Interviewer: A lysine sits on a strand of our target, a DUF3783 domain-containing protein from Bacillota, with helices and loops around it. What can a 94-residue minibinder make of that site?

The target is MNAKLIIYRKEKIQNYESLKQLCLLMNIEIILLNEQMTQNKVKDILNKKIKKTKKNNLEAAVVVFSNVASLQMDQILSKLKNNSTLCLKAVVTATNYNWTFEKLVLHLLEEYQKNK

The starting binder is MKSLAEIVADFDENLKDGKPFGEALREFAENLAKLPGDKEELAEEAGEAFAEIYQKNRKRLGGSDAWFMSKETLREMGKRAFREAAEKREKERQ

Predicted structure:
């Protein structure tokens, strides 16, 4: 199983170029999403079955880890640590694998607001 | 041999003392993998303990309020770290 990183709004990630190089070295595939892809299911994004969907501009950068080892994840998180804008992070789970990416992000935003 | 409670307390102390996050997580998971008992139960406990302690230390670990991970994600990270440590330990004993 290939390790993958789903990234939404890479332009909001200050260390994106460094993150990109790290993923390349670790053989982690980056899948970039734009605002016309947010209603695809996570499972379909991971399988590269992405369809153009209704434009919806979500207000946060998002990084989703799929099949990434704990040490690799720690290194990637280190690159994201000092990001100046909100960067939501998630791991693919059996629960969220079947959600749309939009639903995952709204769920993360809701939990973020409750834990401020 | 450390108990579960001692392993959890050590992890919390390591984060409070500024130990690098990856190192602290690895030690936590390795120590849990040495405990006797059902591996699935230990994995669940690792996930819950990790999520609780991470959120308690969130601002130190994240560097800013802009950085956030859900409790579900944190549980999965803890479970995964434990399972990786347990698998590694099993291979080393063969």
């Amino acid at each position: 199983m290939n390790a993958k990183l789903i990234i939404y709004r890479k332009e909001k990630i200050q260390n994106y170029e460094s993150l990109k190089q790290l993923c390349l070295l670790m053989n982690i595939e980056i899948i970039l999403l734009n605002e016309q892809m947010t209603q695809n299911k996570v499972k379909d994004i991971l399988n590269k079955k992405i369809k153009k969907t209704k434009k919806n501009n979500l207000e946060a950068a998002v990084v989703v880890f799929s099949n990434v080892a704990s040490l690799q994840m720690d290194q990637i998180l280190s690159k994201l640590k000092n990001n100046s804008t909100l960067c939501l992070k998630a791991v693919v789970t059996a629960t969220n694998y079947n959600w749309t990416f939009e639903k995952l992000v709204l769920h993360l935003l809701e939990e973020y607001q409750k834990n401020k | 041999m450390k108990s579960l409670a001692e392993i959890v307390a050590d992890f919390d102390e390591n984060l409070k003392d500024g130990k690098p996050f990856g190192e602290a997580l690895r030690e936590f998971a390795e120590n849990l993998a040495k405990l006797p008992g059902d591996k699935e139960e230990l994995a669940e406990e690792a996930g819950e303990a990790f999520a609780e302690i991470y959120q308690k230390n969130r601002k130190r670990l994240g560097g800013s309020d802009a950085w956030f991970m859900s409790k579900e994600t944190l549980r999965e990270m803890g479970k995964r770290a434990f399972r990786e440590a347990a698998e590694k330990r099993e291979k080393e004993r063969q």

Designer: The structures and outcomes I describe are all model predictions, and none has been tested experimentally. Each design is compared with the template, the best binder so far. Residues belong to the binder unless I assign them to the target.

Interviewer: The starting binder has no reliable pose, so loop residue F68 has no known partner. Assume F68K were introduced. Is binding predicted to drop?

Designer: Yes, it's predicted to drop. The pose stays uncertain, so I can only guess that an aromatic ring offers more here than a flexible, charged chain.

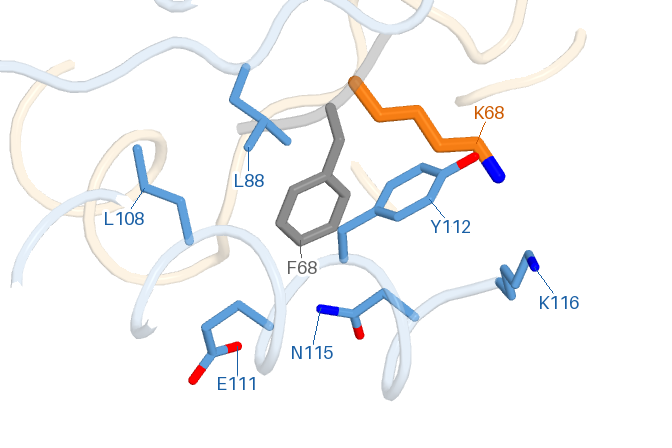
F68K near target L88, L108 and Y112, with the old side chain gray, the new one orange and target residues blue. Only one of the repeated predictions is pictured each time, with dashes for its possible hydrogen bonds; only those that persist from model to model count as bonds in the text.

Interviewer: G62 and D65 lie in the same loop, also without known partners. Suppose G62K+D65V were introduced. What would happen to binding?

Designer: Probably little change at all. No convincing pose emerges, and we keep the template.

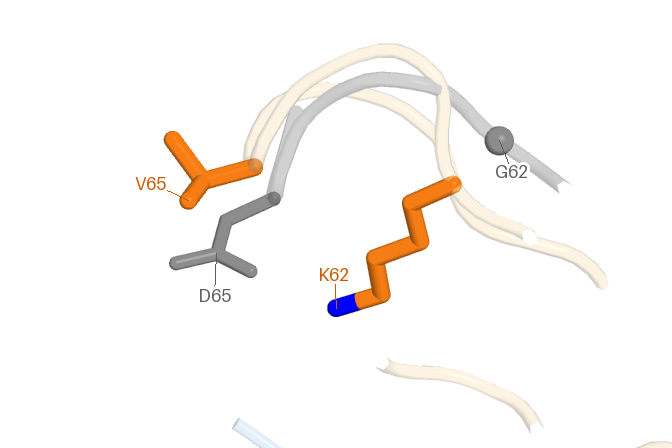
G62K+D65V, with no target residue close enough to draw.

Interviewer: Loop residue S70 has no established contacts either. Is the S70R variant predicted to be the better binder?

Designer: No, predicted worse. The binder still doesn't settle, so contacts can't tell us why.

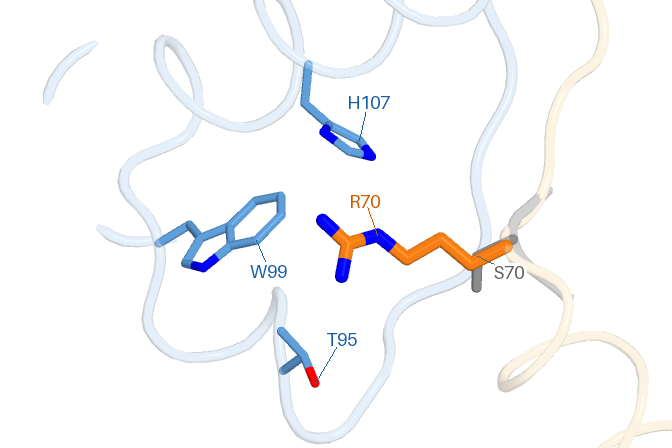
S70R near target T95, W99 and H107, with the old binder laid onto the new pose.

Interviewer: Judge S70P, at that same serine: does predicted binding drop?

Designer: No, it climbs sharply. A credible pose appears, with P70 resting against target L108. Proline restricts the backbone and offers a small nonpolar ring, so it may hold the loop in a useful shape as arginine cannot. This becomes the template.

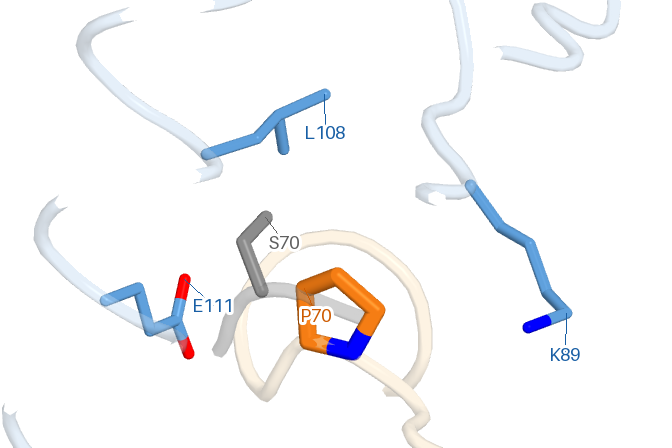
S70P beside target K89, L108 and E111.

Interviewer: Now F68 lies against target E111, Y112 and N115, and its backbone hydrogen-bonds to target K89, the strand lysine. F68W: good idea or bad idea?

Designer: Good idea; predicted affinity rises a lot. W68 keeps the backbone bond and still touches target E111 and Y112, but trades target N115 for L88. Elsewhere, R80 gains contact with target V68. The larger ring probably fills the space between strand and helix better. F68W joins the template.

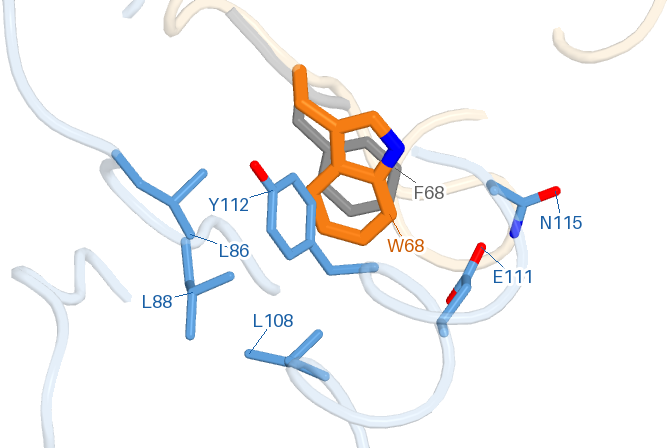
F68W among target L88, L108, E111 and Y112.

Interviewer: A66, in the loop, sits against target T85. Assume A66E were introduced. Is binding predicted to drop?

Designer: Yes, steeply, and the pose becomes unreliable. A spot that suits a methyl group may have no room for a longer, charged side chain.

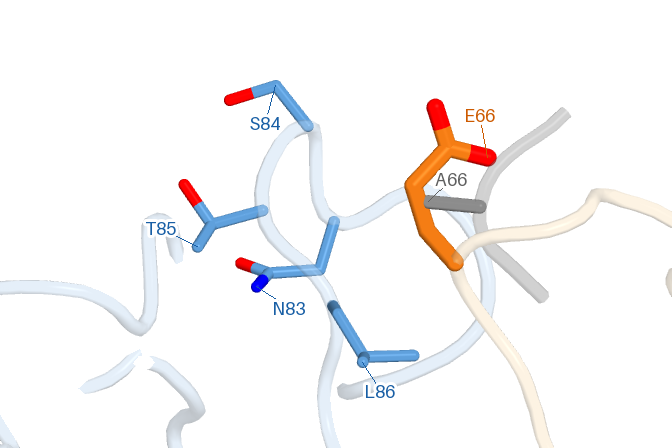
A66E beside target N83, S84, T85 and L86.

Interviewer: Loop residue S64 hydrogen-bonds to the backbone of target K81 and N83 and touches target N82. Suppose S64Q were introduced. What would happen?

Designer: Binding would probably weaken greatly, with no dependable pose left. Serine can bond at very short range, whereas glutamine's extra length may push the two backbones apart.

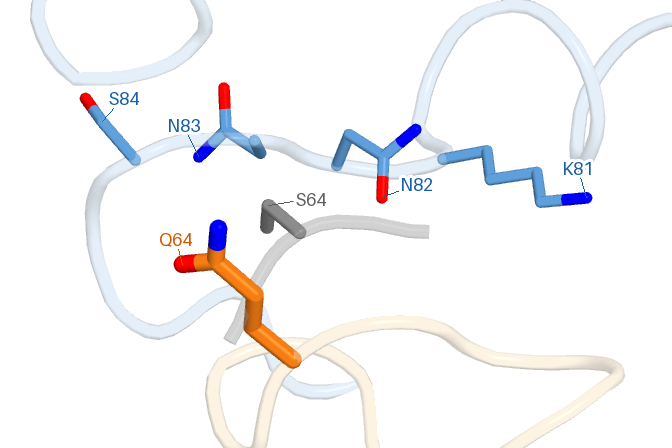
S64Q beside target K81, N82, N83 and S84.

Interviewer: M69, also in the loop, nestles against target L77 and K89. Is M69F predicted to be the better binder?

Designer: No, predicted far worse, and the model can no longer place it with confidence. Both residues are hydrophobic, but methionine can presumably bend into a gap that excludes a rigid ring.

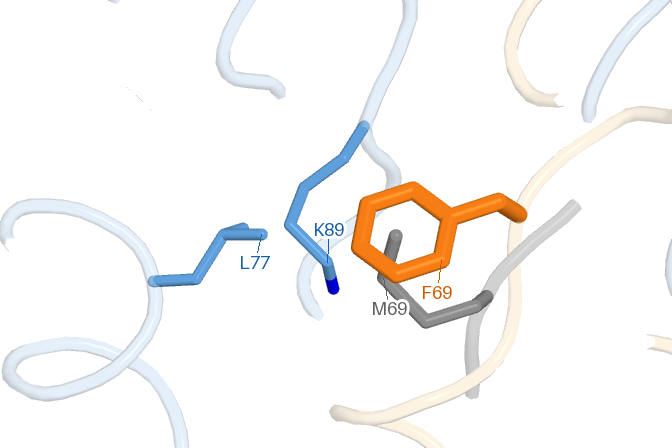
M69F beside target L77 and K89.

Interviewer: R26, in helix 2, has no lasting contact with the target. Judge R26H: does predicted binding drop?

Designer: Yes, it drops heavily. H26 makes no lasting contact either, yet S64 loses its backbone bond to target K81 and its contact with target N82, while M77 leaves target D74. The effect looks indirect, and the contacts don't reveal its cause.

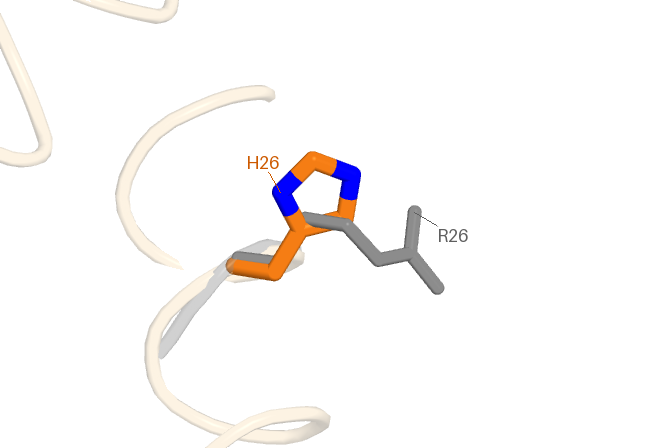
R26H, with no target residue close enough to draw.

Interviewer: E84, in helix 4, touches target A69 and S70, hydrogen-bonding to that serine's side chain and backbone. E84Y: good idea or bad idea?

Designer: Bad idea; predicted binding plunges and the pose is in doubt. A carboxylate can accept hydrogen bonds from both a hydroxyl and a backbone amide, an arrangement bulky tyrosine probably can't reproduce.

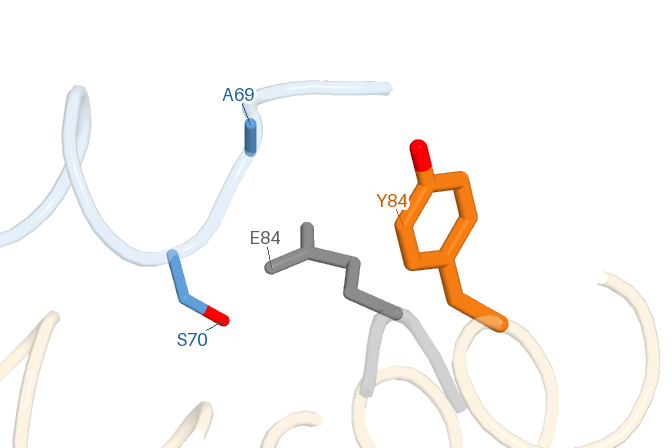
E84Y beside target A69 and S70.

Interviewer: Take R26, off the interface, together with A66, against target T85. Assume R26H+A66E were introduced. Is binding predicted to drop?

Designer: Yes, by a wide margin, leaving no trustworthy pose. Each mutation hurt alone, and neither rescues the other.

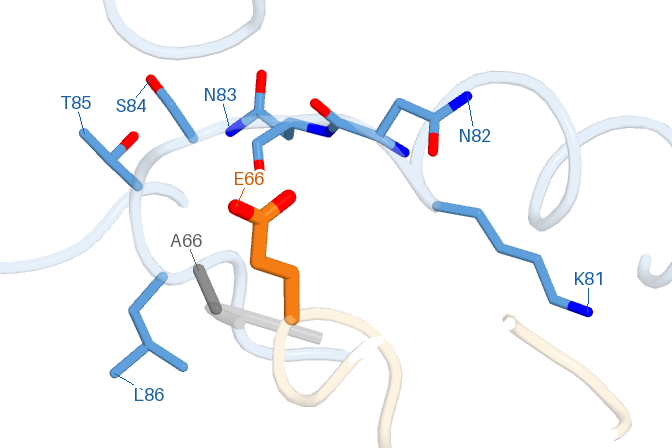
A66E near target K81 through L86, with the variant laid onto the earlier design's pose.

Interviewer: In helix 4, E72 hydrogen-bonds to target H107 but sits near the like-charged target E111. R80 lies across target N67, V68, A69 and M73, bonding to the backbone of that valine. Suppose E72L+R80N were introduced. What would happen?

Designer: Binding would probably weaken severely, and the pose turns uncertain. Leucine can't make the histidine bond and asparagine lacks arginine's reach, but I can't apportion the blame.

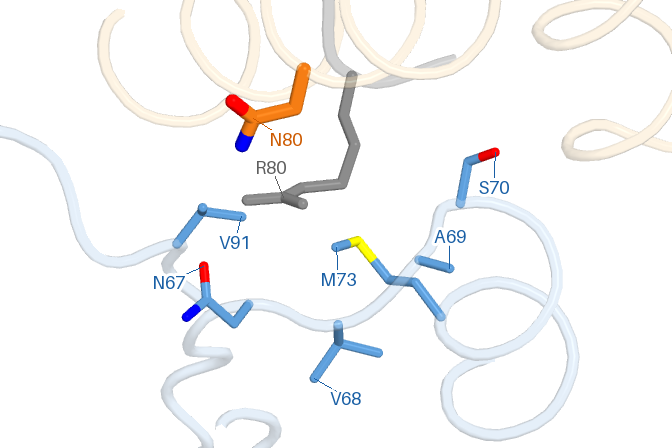
R80N near target N67, V68, A69 and M73.

Interviewer: F21, in helix 2, rests on target D74, while R26 has no steady partner. Is F21I+R26H predicted to be the better binder?

Designer: Yes, predicted better. I21 only grazes target D74, M77 loses contact with that aspartate, and H26 stays off the interface, so contacts don't explain the gain. Since R26H alone hurt, F21I seems to make the difference, though we haven't seen it without H26. Both mutations enter the template.

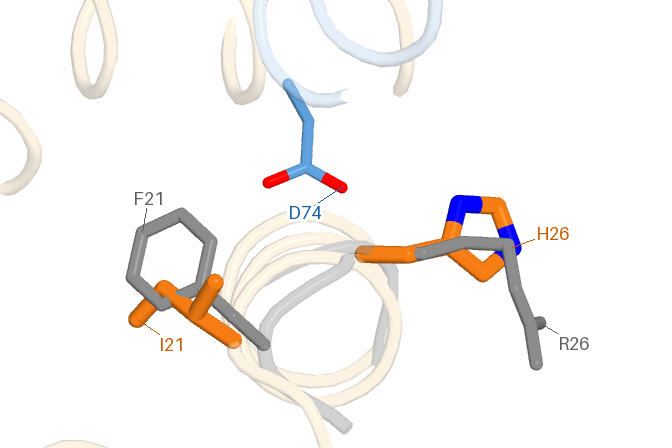
F21I+R26H, with target D74 drawn.

Interviewer: T73, in helix 4, touches target K89 and A90 and hydrogen-bonds to the lysine's backbone. Judge T73S: does predicted binding drop?

Designer: Yes, it drops steeply. The pose shifts, with S73 touching target A90 and V91 and bonding to the valine's backbone instead. I21 gains a bond to target D74, and D65 one to target Y112, but L61 and S64 lose their backbone bonds to target K81. Threonine's methyl group may keep the binder in register along the strand.

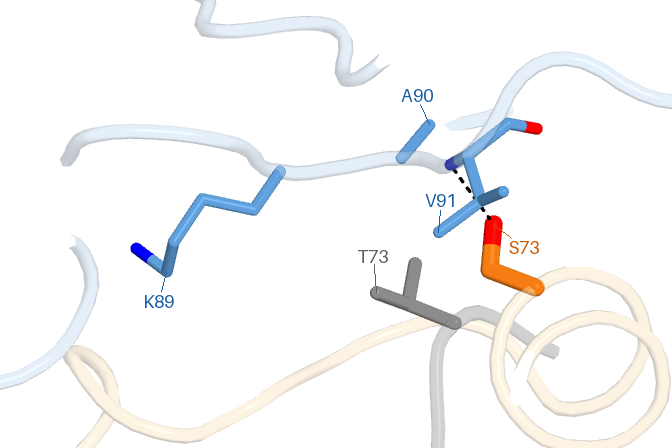
T73S beside target K89, A90 and V91.

Interviewer: E72 bonds to target H107, close to the negative charge of target E111. E72H: good idea or bad idea?

Designer: Bad idea; predicted binding falls a long way and no firm pose remains. The bond to the histidine may be worth more than any relief from charge repulsion.

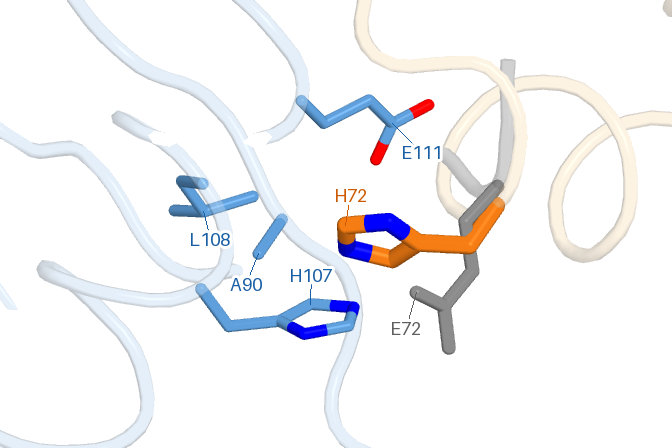
E72H near target A90, H107, L108 and E111.

Interviewer: D38 is in a loop with no persistent target contact. Assume D38S were introduced. Is binding predicted to drop?

Designer: No, it's predicted to stay level. S38 is likewise off the interface, and the template keeps its aspartate.

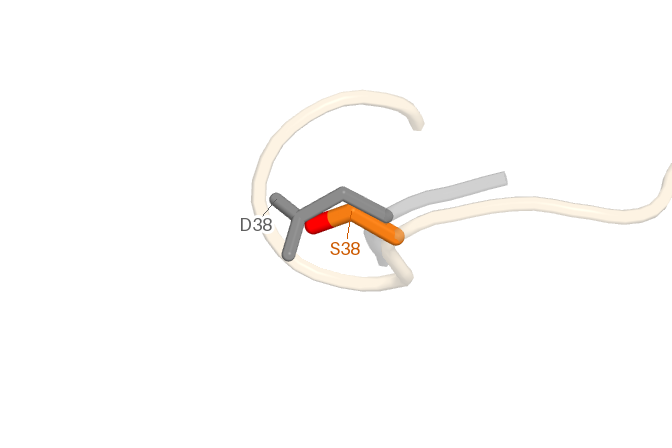
D38S, with no target residue close enough to draw.

Interviewer: A66 still touches target T85. Suppose A66E were introduced into the template that now carries I21 and H26. What would happen?

Designer: Binding would probably weaken drastically, again without a reliable pose. The recurring loss suggests a local problem of size or charge.

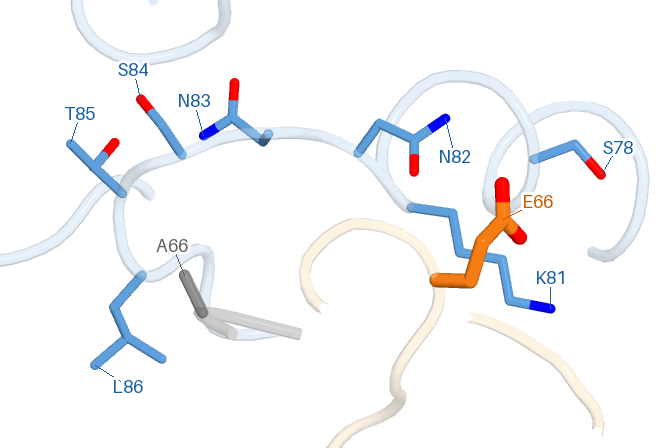
A66E near target S78 and K81 through L86, with the variant laid onto the earlier design's pose.

Interviewer: Loop residue G63 just brushes target K81 and N82. Is G63N predicted to be the better binder?

Designer: No, predicted much worse. N63 gains a hydrogen bond to target N82, but S64 loses its hold on target K81 and N82, and R80 loses a bond to target N67. Glycine probably allows a close approach or backbone shape that its neighbor needs.

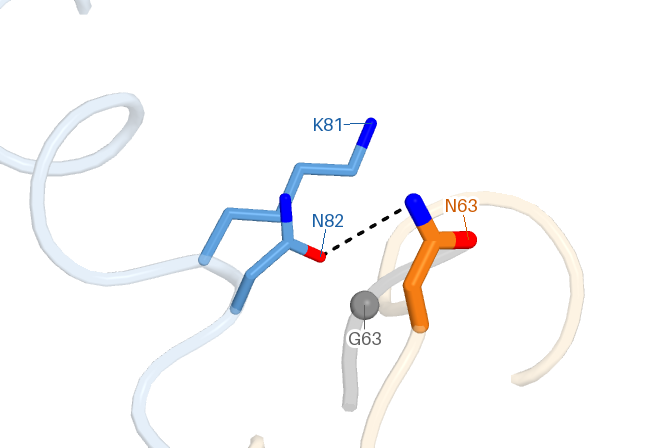
G63N beside target K81 and N82.

Interviewer: E44, in helix 3, has no steady target contact, while T73 holds target K89 and A90. Judge E44R+T73S: does predicted binding drop?

Designer: Yes, greatly. R44 stays off the interface, and the pose shifts as S73 again bonds to the backbone of target V91. Helix 2 gains contacts with target S70, L71 and D74, but the backbone bonds to target K81 go. The resemblance to T73S alone points to the serine.

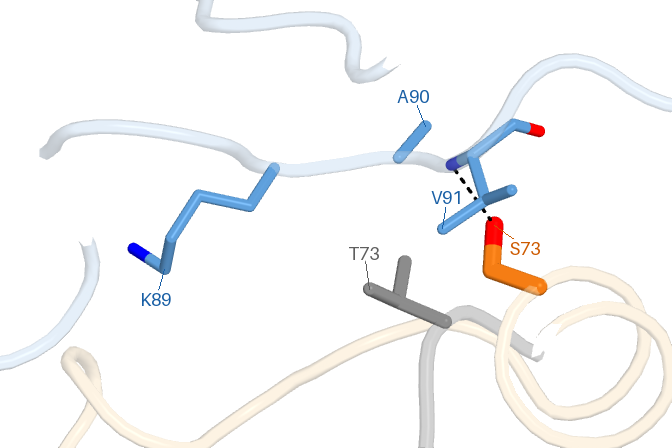
T73S beside target K89, A90 and V91.

Interviewer: Which design comes out best overall?

Designer: The one carrying F21I+R26H+F68W+S70P, which has a confidently modelled interface and is predicted to bind far better than the start.

Its sequence is MKSLAEIVADFDENLKDGKPIGEALHEFAENLAKLPGDKEELAEEAGEAFAEIYQKNRKRLGGSDAWWMPKETLREMGKRAFREAAEKREKERQ

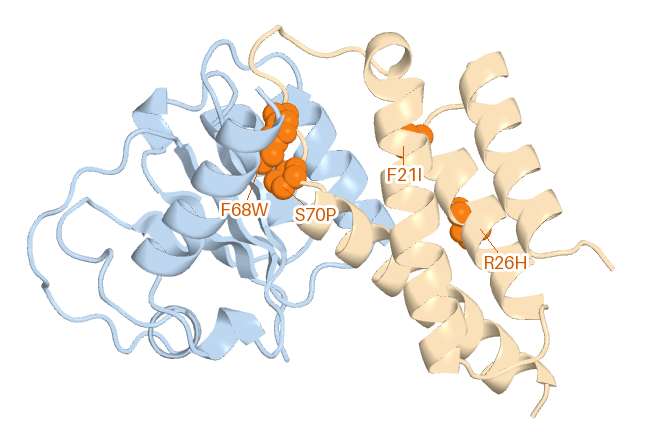
The whole final complex, with the target pale blue, the binder pale orange and side chains that differ from the start as orange spheres.

Interviewer: So what does this target want from a binder?

Designer: The predictions favor a nonpolar loop gathered around target K89. That means tryptophan at 68 against target L88 and Y112, proline at 70 against target L108, and flexible methionine at 69 against target L77. W67 also covers target L77, L80, K81 and K89, though no design varies it.

Just before that stretch, they favor small residues: G63, S64 and A66, running close to the target's loop. Along helix 4 they favor well-placed polar groups: E72 for target H107, T73 for the backbone of target K89, and E84 for target S70. R80 reaches across target N67 to M73, but its contribution is never isolated.

The predictions argue against adding bulk or charge at the tight loop positions, putting a rigid ring at 69, trimming T73 to serine, or gaining a new contact at the expense of the backbone bonds to target K81. Even a position off the interface, such as 26, needs judging alongside the other mutations present.